Q: How does a small helical binder hold on to a surface where leucines and alanines lie among charged side chains? It has to cover the greasy parts without stranding a charge away from water. The target is a DUF1289 domain-containing protein from Gammaproteobacteria.

Target sequence: MSNHRIKTPCVGLCSTVYGDLVCRGCKRFHHEVIQWNGYSEEEKQAVWRRLELLLEQVMVAKLEVFDEDRLRTQLEQRQVRFVAQQSPYCWAYQLIARGARVINQLEAYGIVLLPEFRDWALPELRDAIDREFFLLSEAHYGRYIAPRFLHDTR

The starting minibinder, 71 residues long: QSEIEEIIEIIRIKTIIIKKLTEPLEFVKKNPKLMSKEEREDIIDDLRQDIHQLKLEVILLIKELIKLINQ

Computed backbone of the complex, before any changes:
């Protein structure tokens, strides 16, 4: 039995809207949500790596993690759940997703917003990140998956 | 006419997907700094091709539907 089971990205908000290409909660492709329990460890890891990459692309466009050790320490002290093996930008997302309404100063966490976002309320930033992550995942679905699944649905 | 109903449903699905791919296409076009220029151009081209191919498939399905109705 494997010591380490790869956790599902599901956050309990499954998209059941007919025609959705991507889950609105976890941002997995529709078929990945359905087929998850049948995936090998390698297949599950590939899905997580893609999600991490896409999220990092969105995060780098919004903020800079200038002190990842400070961020890690703050998350541990506040008991914010994060995956230590992921990019510090994924850690920053967890902080913002959980703490957007209570964080006073991101610099204490080793994070600075890029200039164009300095005036944004963190809940608004969180929602923008979530939407852009969703759209980026849809774009990747359209690029890599759609020709194989959409043409063959008949 | 189970075959007719099946074709109508496939047309509906493909039409919805065409609409759903339009928004991520515009998002990628409007955000040139999100990724490399080469990756961005590739995604744009691929999404345009997907939408174009789906539209062609819908046209062919409509023609098939008309033939079945006229039998």
């Amino acid at each position: 039995m494997s010591n380490h089971r790869i956790k599902t990205p599901c956050v309990g908000l499954c998209s059941t809207v007919y025609g959705d290409l991507v889950c609105r909660g976890c941002k997995r492709f529709h078929h990945e949500v359905i087929q998850w329990n049948g995936y090998s460890e390698e297949e599950k890891q590939a899905v997580w790596r893609r999600l991490e990459l896409l999220l990092e692309q969105v995060m780098v466009a919004k903020l800079e993690v200038f002190d990842e050790d400070r961020l890690r320490t703050q998350l541990e002290q506040r008991q914010v759940r994060f995956v230590a093996q992921q990019s510090p930008y994924c850690w920053a997302y967890q902080l913002i997703a959980r703490g957007a309404r209570v964080i006073n100063q991101l610099e204490a966490y080793g994070i600075v917003l890029l200039p164009e976002f300095r005036d944004w309320a963190l809940p608004e930033l969180r929602d923008a990140i979530d939407r852009e992550f969703f759209l980026l995942s849809e774009a990747h679905y359209g690029r890599y998956i759609a020709p194989r699944f959409l043409h063959d649905t008949r | 006419q189970s075959e007719i109903e099946e074709i109508i449903e496939i047309i509906r699905i493909k039409t919805i997907i065409i609409k759903k791919l339009t928004e991520p296409l515009e998002f990628v076009k409007k955000n040139p700094k999100l990724m490399s220029k080469e990756e961005r151009e590739d995604i744009i081209d691929d999404l345009r091709q997907d939408i174009h191919q789906l539209k062609l498939e819908v046209i062919l399905l409509i023609k098939e539907l008309i033939k079945l109705i006229n039998q």

A: We can follow that problem through mutations in the binder, comparing each variant with the parent, the best design so far. All structures and binding effects here are computed predictions, not measurements.

Q: In the binder's first helix, I7 grazes target R154, while E23 pairs with target R131 and rests on L135. In its second, I43 lies against target R143. Does I7E/E23M/I43V improve binding?

A: No, predicted binding is much worse, and no reliable pose emerges. Losing the E23 salt bridge may contribute, but the three effects cannot be separated.

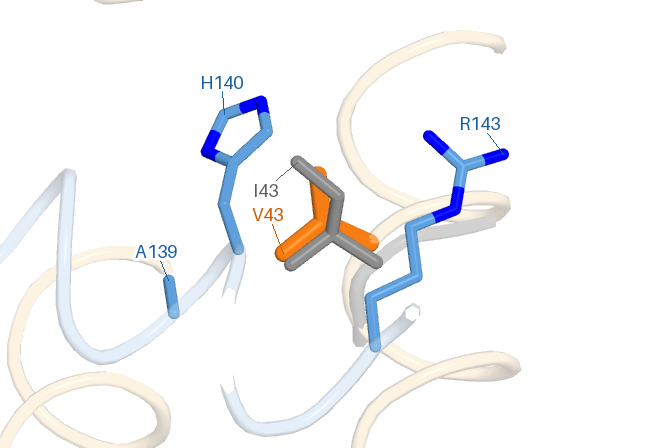
I43V near target A139, H140 and R143, with the variant laid onto the parent's pose, the old side chain gray, the new one orange and target residues blue. In every panel, a dashed line is a polar contact in that particular model; some don't hold up in repeat predictions, and the text doesn't count them.

Q: Would E23S/L34Y lose grip? It removes the same salt bridge and changes a loop leucine that brushes target Q57, V58 and A61.

A: Yes, the modelled grip loosens greatly, with no dependable placement. E23 again comes under suspicion, though it is not changed alone.

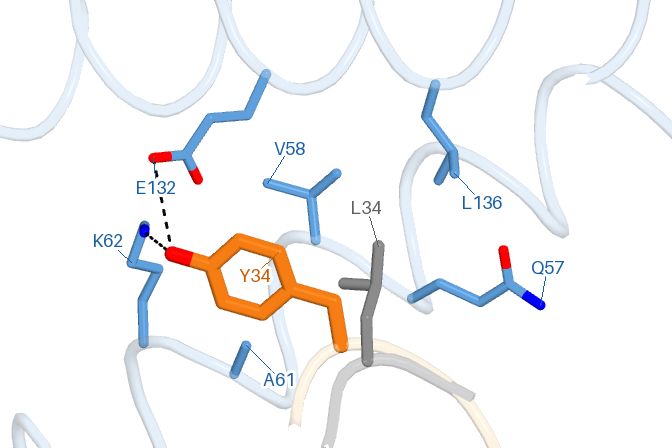
L34Y beside target Q57, V58, A61, K62 and E132.

Q: Binder K20 pairs with target D20 and touches L21, close to the like charge of target R24. Binder E64 pairs with target R154. Which binds more tightly, K20I/E64I or the parent?

A: The parent, by a wide predicted margin. The variant has no convincing pose, plausibly because isoleucine can replace neither salt bridge.

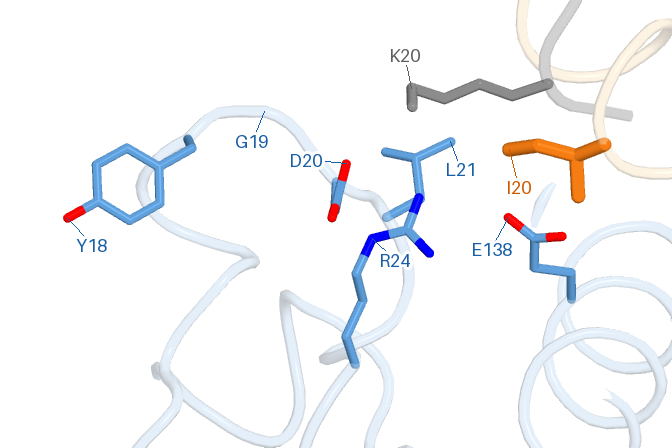
K20I among target Y18, D20, L21 and R24.

Q: Does K20I alone help, giving up the pairing with target D20 but keeping binder E64?

A: No, computed binding is worse and the pose remains uncertain. The lysine's salt bridge seems worth having despite the nearby arginine. The drop is smaller than for the double mutation, suggesting that E64I adds its own cost there.

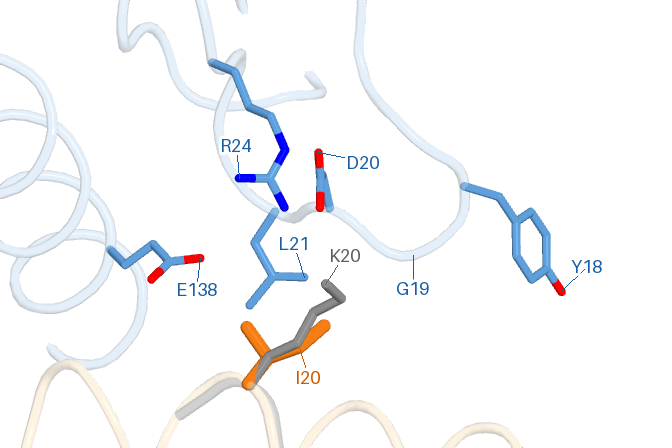
K20I with target G19, D20, L21, R24 and E138.

Q: P24, in the binder's first helix, nestles against target L135, E138 and A139. Would P24E loosen the hold?

A: Yes, sharply in the prediction, which finds no trustworthy arrangement. Proline offers a compact nonpolar ring, whereas glutamate would probably bury a negative charge next to target E138.

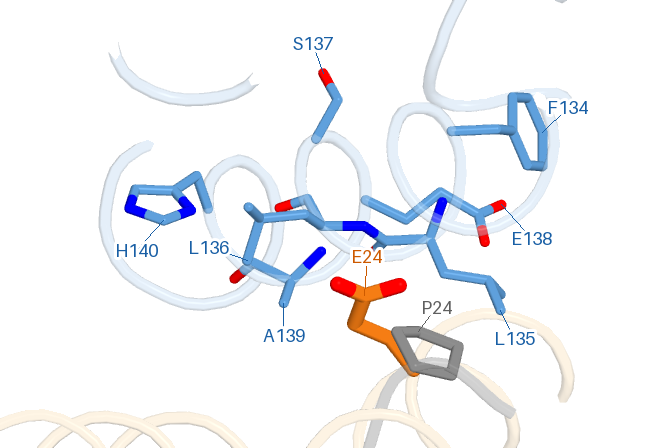
P24E laid onto the parent's pose, near target L135, E138 and A139.

Q: E64D shortens the second-helix side chain that pairs with target R154. Which binds better, variant or parent?

A: Neither; they look equivalent in the model. The aspartate only just reaches target R154, and binder D50 loses its packing against target P147. That salt bridge appears dispensable, at least while the position stays acidic. The starting design remains the parent.

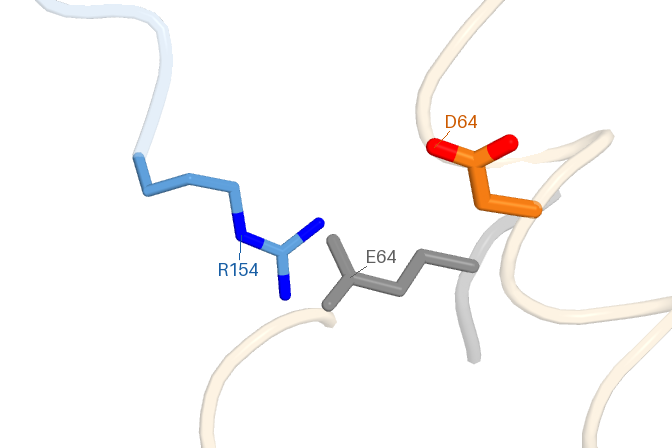
E64D beside target R154.

Q: I13, in the first helix, skims target Y18, and binder I43 rests on target R143. Does I13W/I43M stick better?

A: Yes, predicted binding improves greatly, and this becomes the parent. W13 lies against target L21 and F149, while M43 spans target A139, H140 and R143. Binder L34 gains a backbone hydrogen bond to target Q57 and contact with V58, and binder Q53 meets target L150. The broad ring and flexible methionine probably fill space that the isoleucines leave open, though neither can be credited alone.

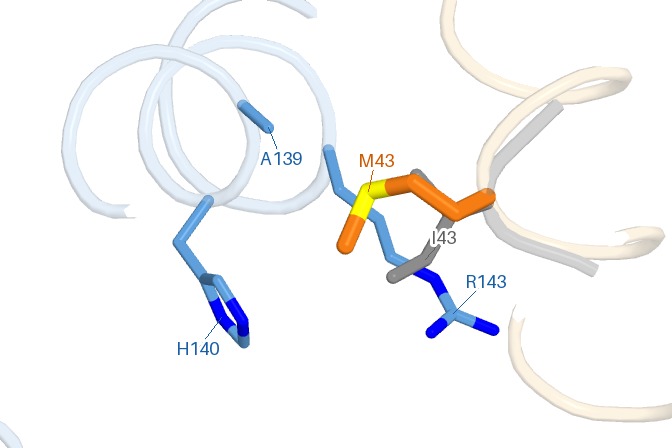
I43M against target A139, H140 and R143.

Q: One helical turn from W13, binder I17 touches target F149. Would I17L weaken the grip?

A: No, the computed grip tightens, and I17L is carried forward. L17 settles against target L21. Moving the side chain's branch away from the backbone may improve the fit, and leucine generally suits helices better.

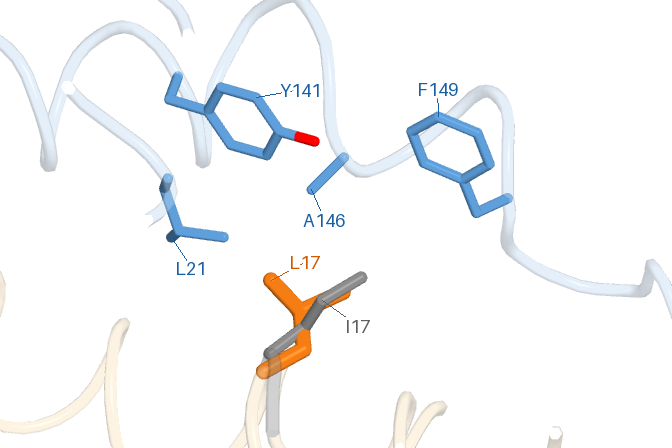
I17L among target L21, Y141, A146 and F149.

Q: The loop's L34 now hydrogen-bonds through its backbone to target Q57. How does L34Y by itself compare with the parent?

A: The parent is predicted to bind more tightly. Yet tyrosine keeps that bond, covers target Q57, V58 and A61, and hydrogen-bonds to target K62 and E132. Other contacts appear too, although binder F27 leaves target L136. The contacts do not readily explain the decline.

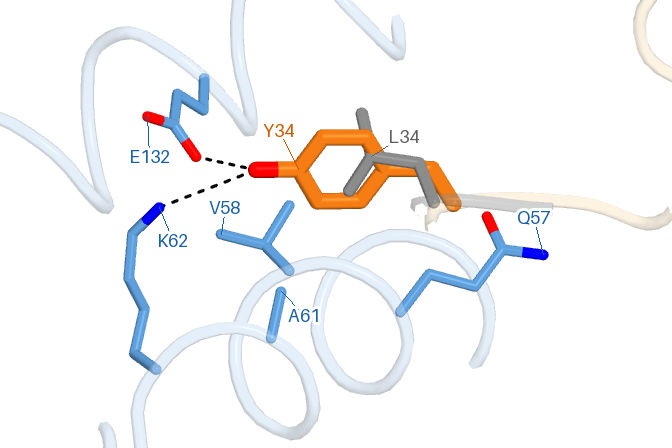
L34Y with target Q57, V58, A61, K62 and E132.

Q: Binder I16 rests on target Y18 and G19, K20 pairs with target D20, and P24 sits against target L135, E138 and A139. Does I16T/K20N/P24K improve binding?

A: No, it is expected to bind much more weakly, and in a different pose. T16 meets target V102, N20 grazes target R98, and K24 hydrogen-bonds to the backbone of target V11, near R98's like charge. Removing several native contacts together probably undermines the original arrangement.

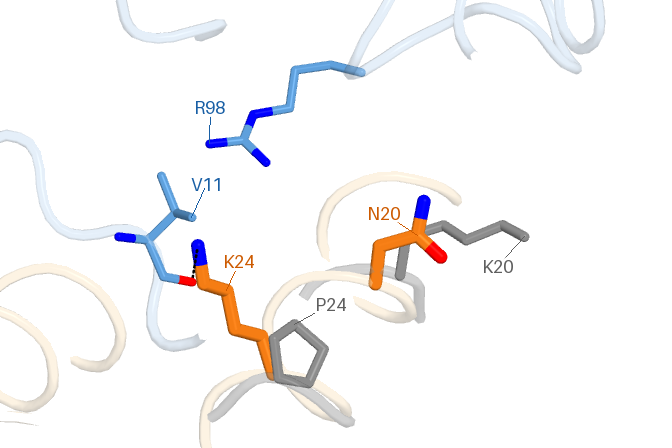
P24K and K20N near target V11 and R98, with the parent laid onto the variant's pose.

Q: Would I16V/L54K lose grip? It trims the residue on target Y18 and G19 and replaces a second-helix leucine lying against target L150.

A: Yes, the predicted hold weakens. V16 has no lasting contact, and K54 merely brushes target A146 and P147. Binder Q53 and E57 also stop packing against target L150, and D42 loses its salt bridge to target R143. Reduced nonpolar coverage is a likely cause, from either mutation or both.

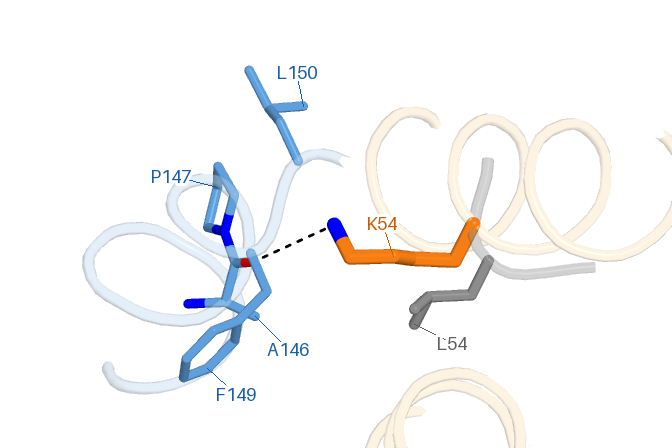
L54K near target A146, P147, F149 and L150.

Q: Binder L17 and K20 both touch target L21, K20 pairs with target D20, and M43 covers target A139, H140 and R143. Which holds tighter, L17S/K20L/M43I or the parent?

A: The parent, according to the prediction. The variant shifts, putting S17 and L20 against target R98 and I43 against target T8 and C10. It probably gives up too much of what holds the original pose.

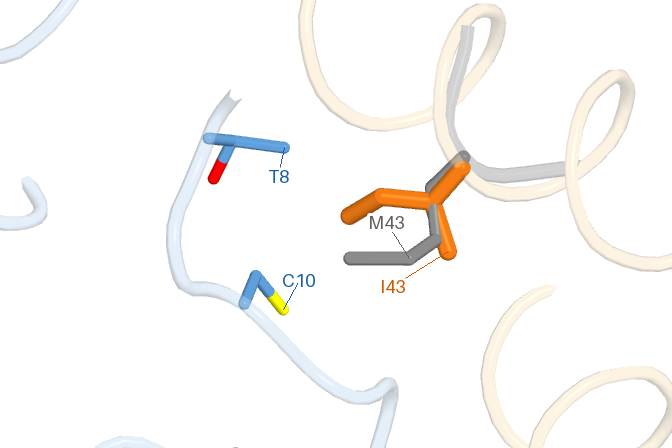
M43I near target T8 and C10, with the parent laid onto the variant's pose.

Q: Along the second helix, D50 lightly touches target G142, P147 and their neighbors. Binder E57 rests on target L150 and hydrogen-bonds to the H151 backbone, while binder L60 has no regular partner. Does D50N/E57N/L60F help?

A: Yes, modelled binding improves, making this the parent. N50 hydrogen-bonds to the backbone of target G142 and rests on P147, N57 bonds to the backbone of target L150, and F60 meets target T153. Binder E3 gains a salt bridge to target R154 and L17 reaches target F149, though D42 loses its pairing with target R143. Amides can donate hydrogen bonds to backbone carbonyls, which carboxylates cannot. That may explain the gain, but the new ring could also contribute.

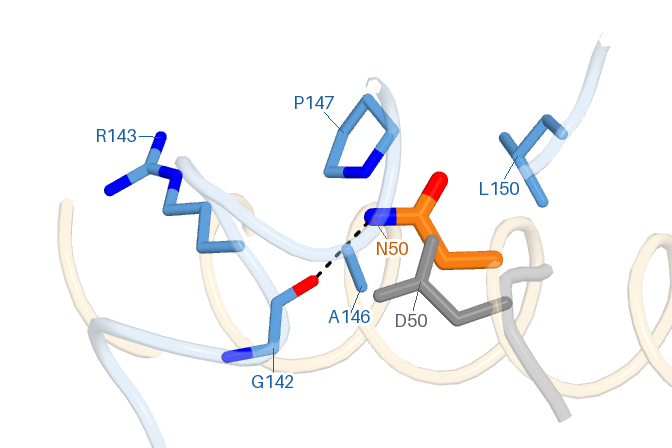
D50N among target G142, R143, A146, P147 and L150.

Q: Would P24W/M35T/N57V loosen the grip? It replaces the proline on target L135, E138 and A139, a loop methionine grazing target Q57 and L136, and the asparagine bonded to target L150.

A: Yes, the computed loss is large, with no credible pose. Tryptophan may be too bulky for the proline's space, and valine's side chain cannot make the hydrogen bond.

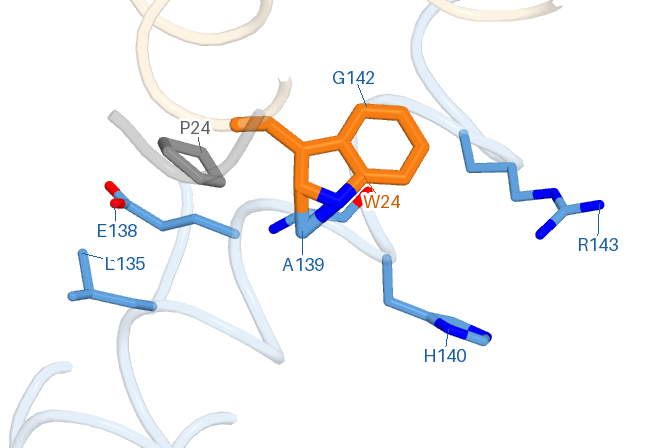
P24W near target L135, E138, A139 and G142.

Q: Binder D46 forms a salt bridge with target R143, and L47 covers target A139 and G142. Is D46W/L47V or the parent tighter?

A: They are predicted to be about equal, so the parent stays. W46 leans on target R143, V47 touches target G142 and R143, and binder D42 regains its salt bridge to that arginine, perhaps offsetting the lost one.

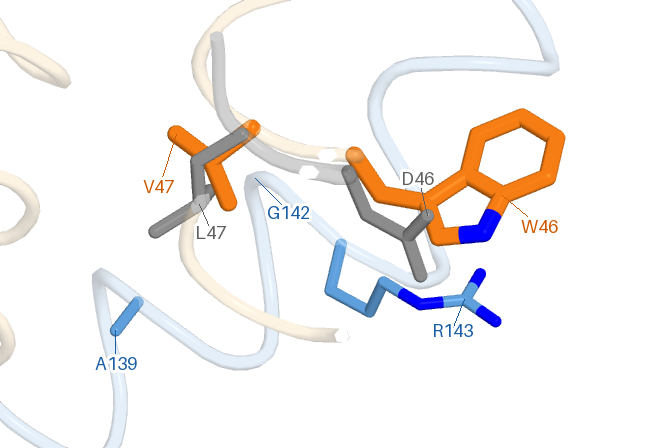
L47V and D46W beside target A139, G142 and R143.

Q: I10, in the first helix, scarcely reaches target D152. Does I10K make the binder stick better?

A: No, expected binding stays roughly level, and the mutation is not kept. K10 contacts target D152 and hydrogen-bonds to its backbone, but binder E3 loses its salt bridge and N57 its hydrogen bond. The gains and losses may cancel.

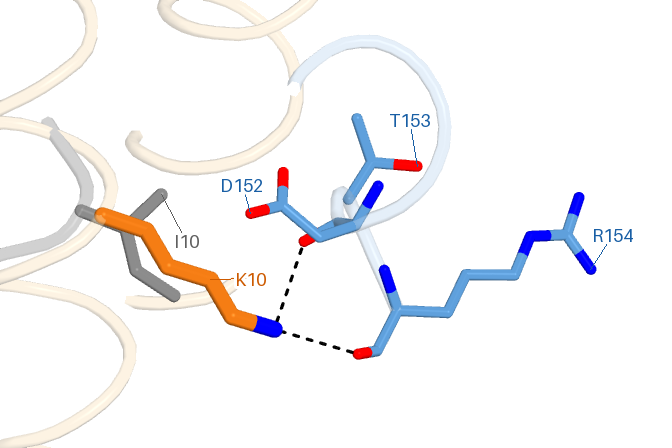
I10K near target D152, T153 and R154.

Q: Would P24R/M35Q weaken the hold? Again the proline sits on target L135, E138 and A139, and the methionine skims target Q57 and L136.

A: Yes, severely in the model, leaving no reliable pose. Arginine might seem a match for target E138, but it probably fits this close-packed spot poorly. A cost from M35Q cannot be excluded.

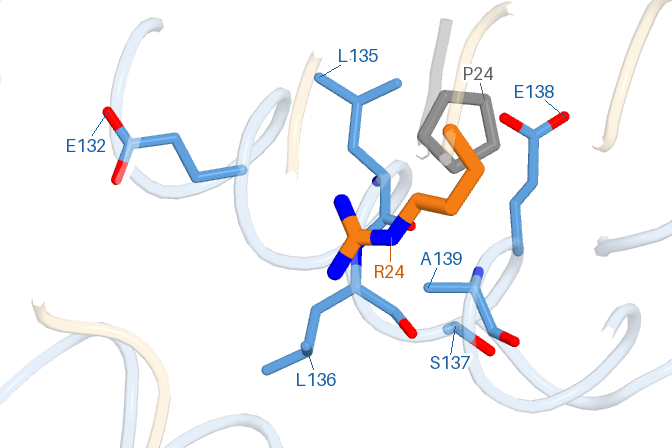
P24R laid onto the parent's pose, near target L135, E138 and A139.

Q: P24E/L34M/D42Q changes that same proline, the leucine at target Q57 and V58, and an aspartate now just brushing target R143. Which binds better, variant or parent?

A: The predictions strongly favor the parent, and the variant cannot be placed with confidence. P24E alone is very damaging in the starting design, so it is the likeliest cause.

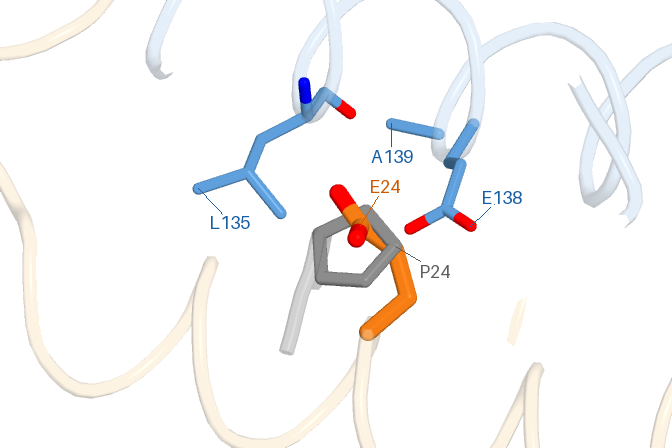
P24E against target L135, E138 and A139.

Q: Which design comes out best overall?

A: The one carrying I13W/I17L/I43M/D50N/E57N/L60F. Its interface is confidently modelled, and its predicted binding is far better than at the start.

Its sequence: QSEIEEIIEIIRWKTILIKKLTEPLEFVKKNPKLMSKEEREDMIDDLRQNIHQLKLNVIFLIKELIKLINQ

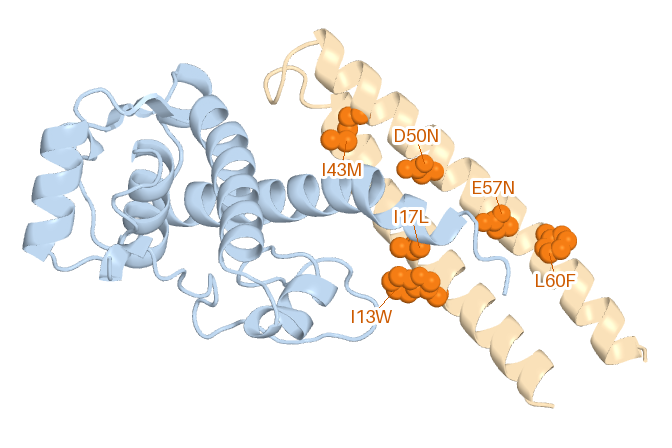
The whole final complex, with the target pale blue, the binder pale orange and side chains that differ from the start as orange spheres.

Q: What does this target want from a binder?

A: The predictions favor nonpolar coverage supported by well-placed polar groups. On the first helix, that means aromatic W13 and aliphatic L17 over target L21 and F149, positive K20 facing target D20, and compact P24, flanked by E23 and F27, at target L135. On the second, it means flexible M43 at target A139, H140 and R143, leucine at 54 against target L150, amides at 50 and 57 for the target backbone, and F60 at target T153. Several of these are supported only in combination.

The predictions argue against charged or bulky replacements for P24, removal of the K20 charge, and tyrosine at 34. Less certainly, they discourage replacing E23 or putting a charge at 54. Binder positions 10, 46, 47 and 64 tolerate some change, and extra contacts alone do not ensure tighter predicted binding.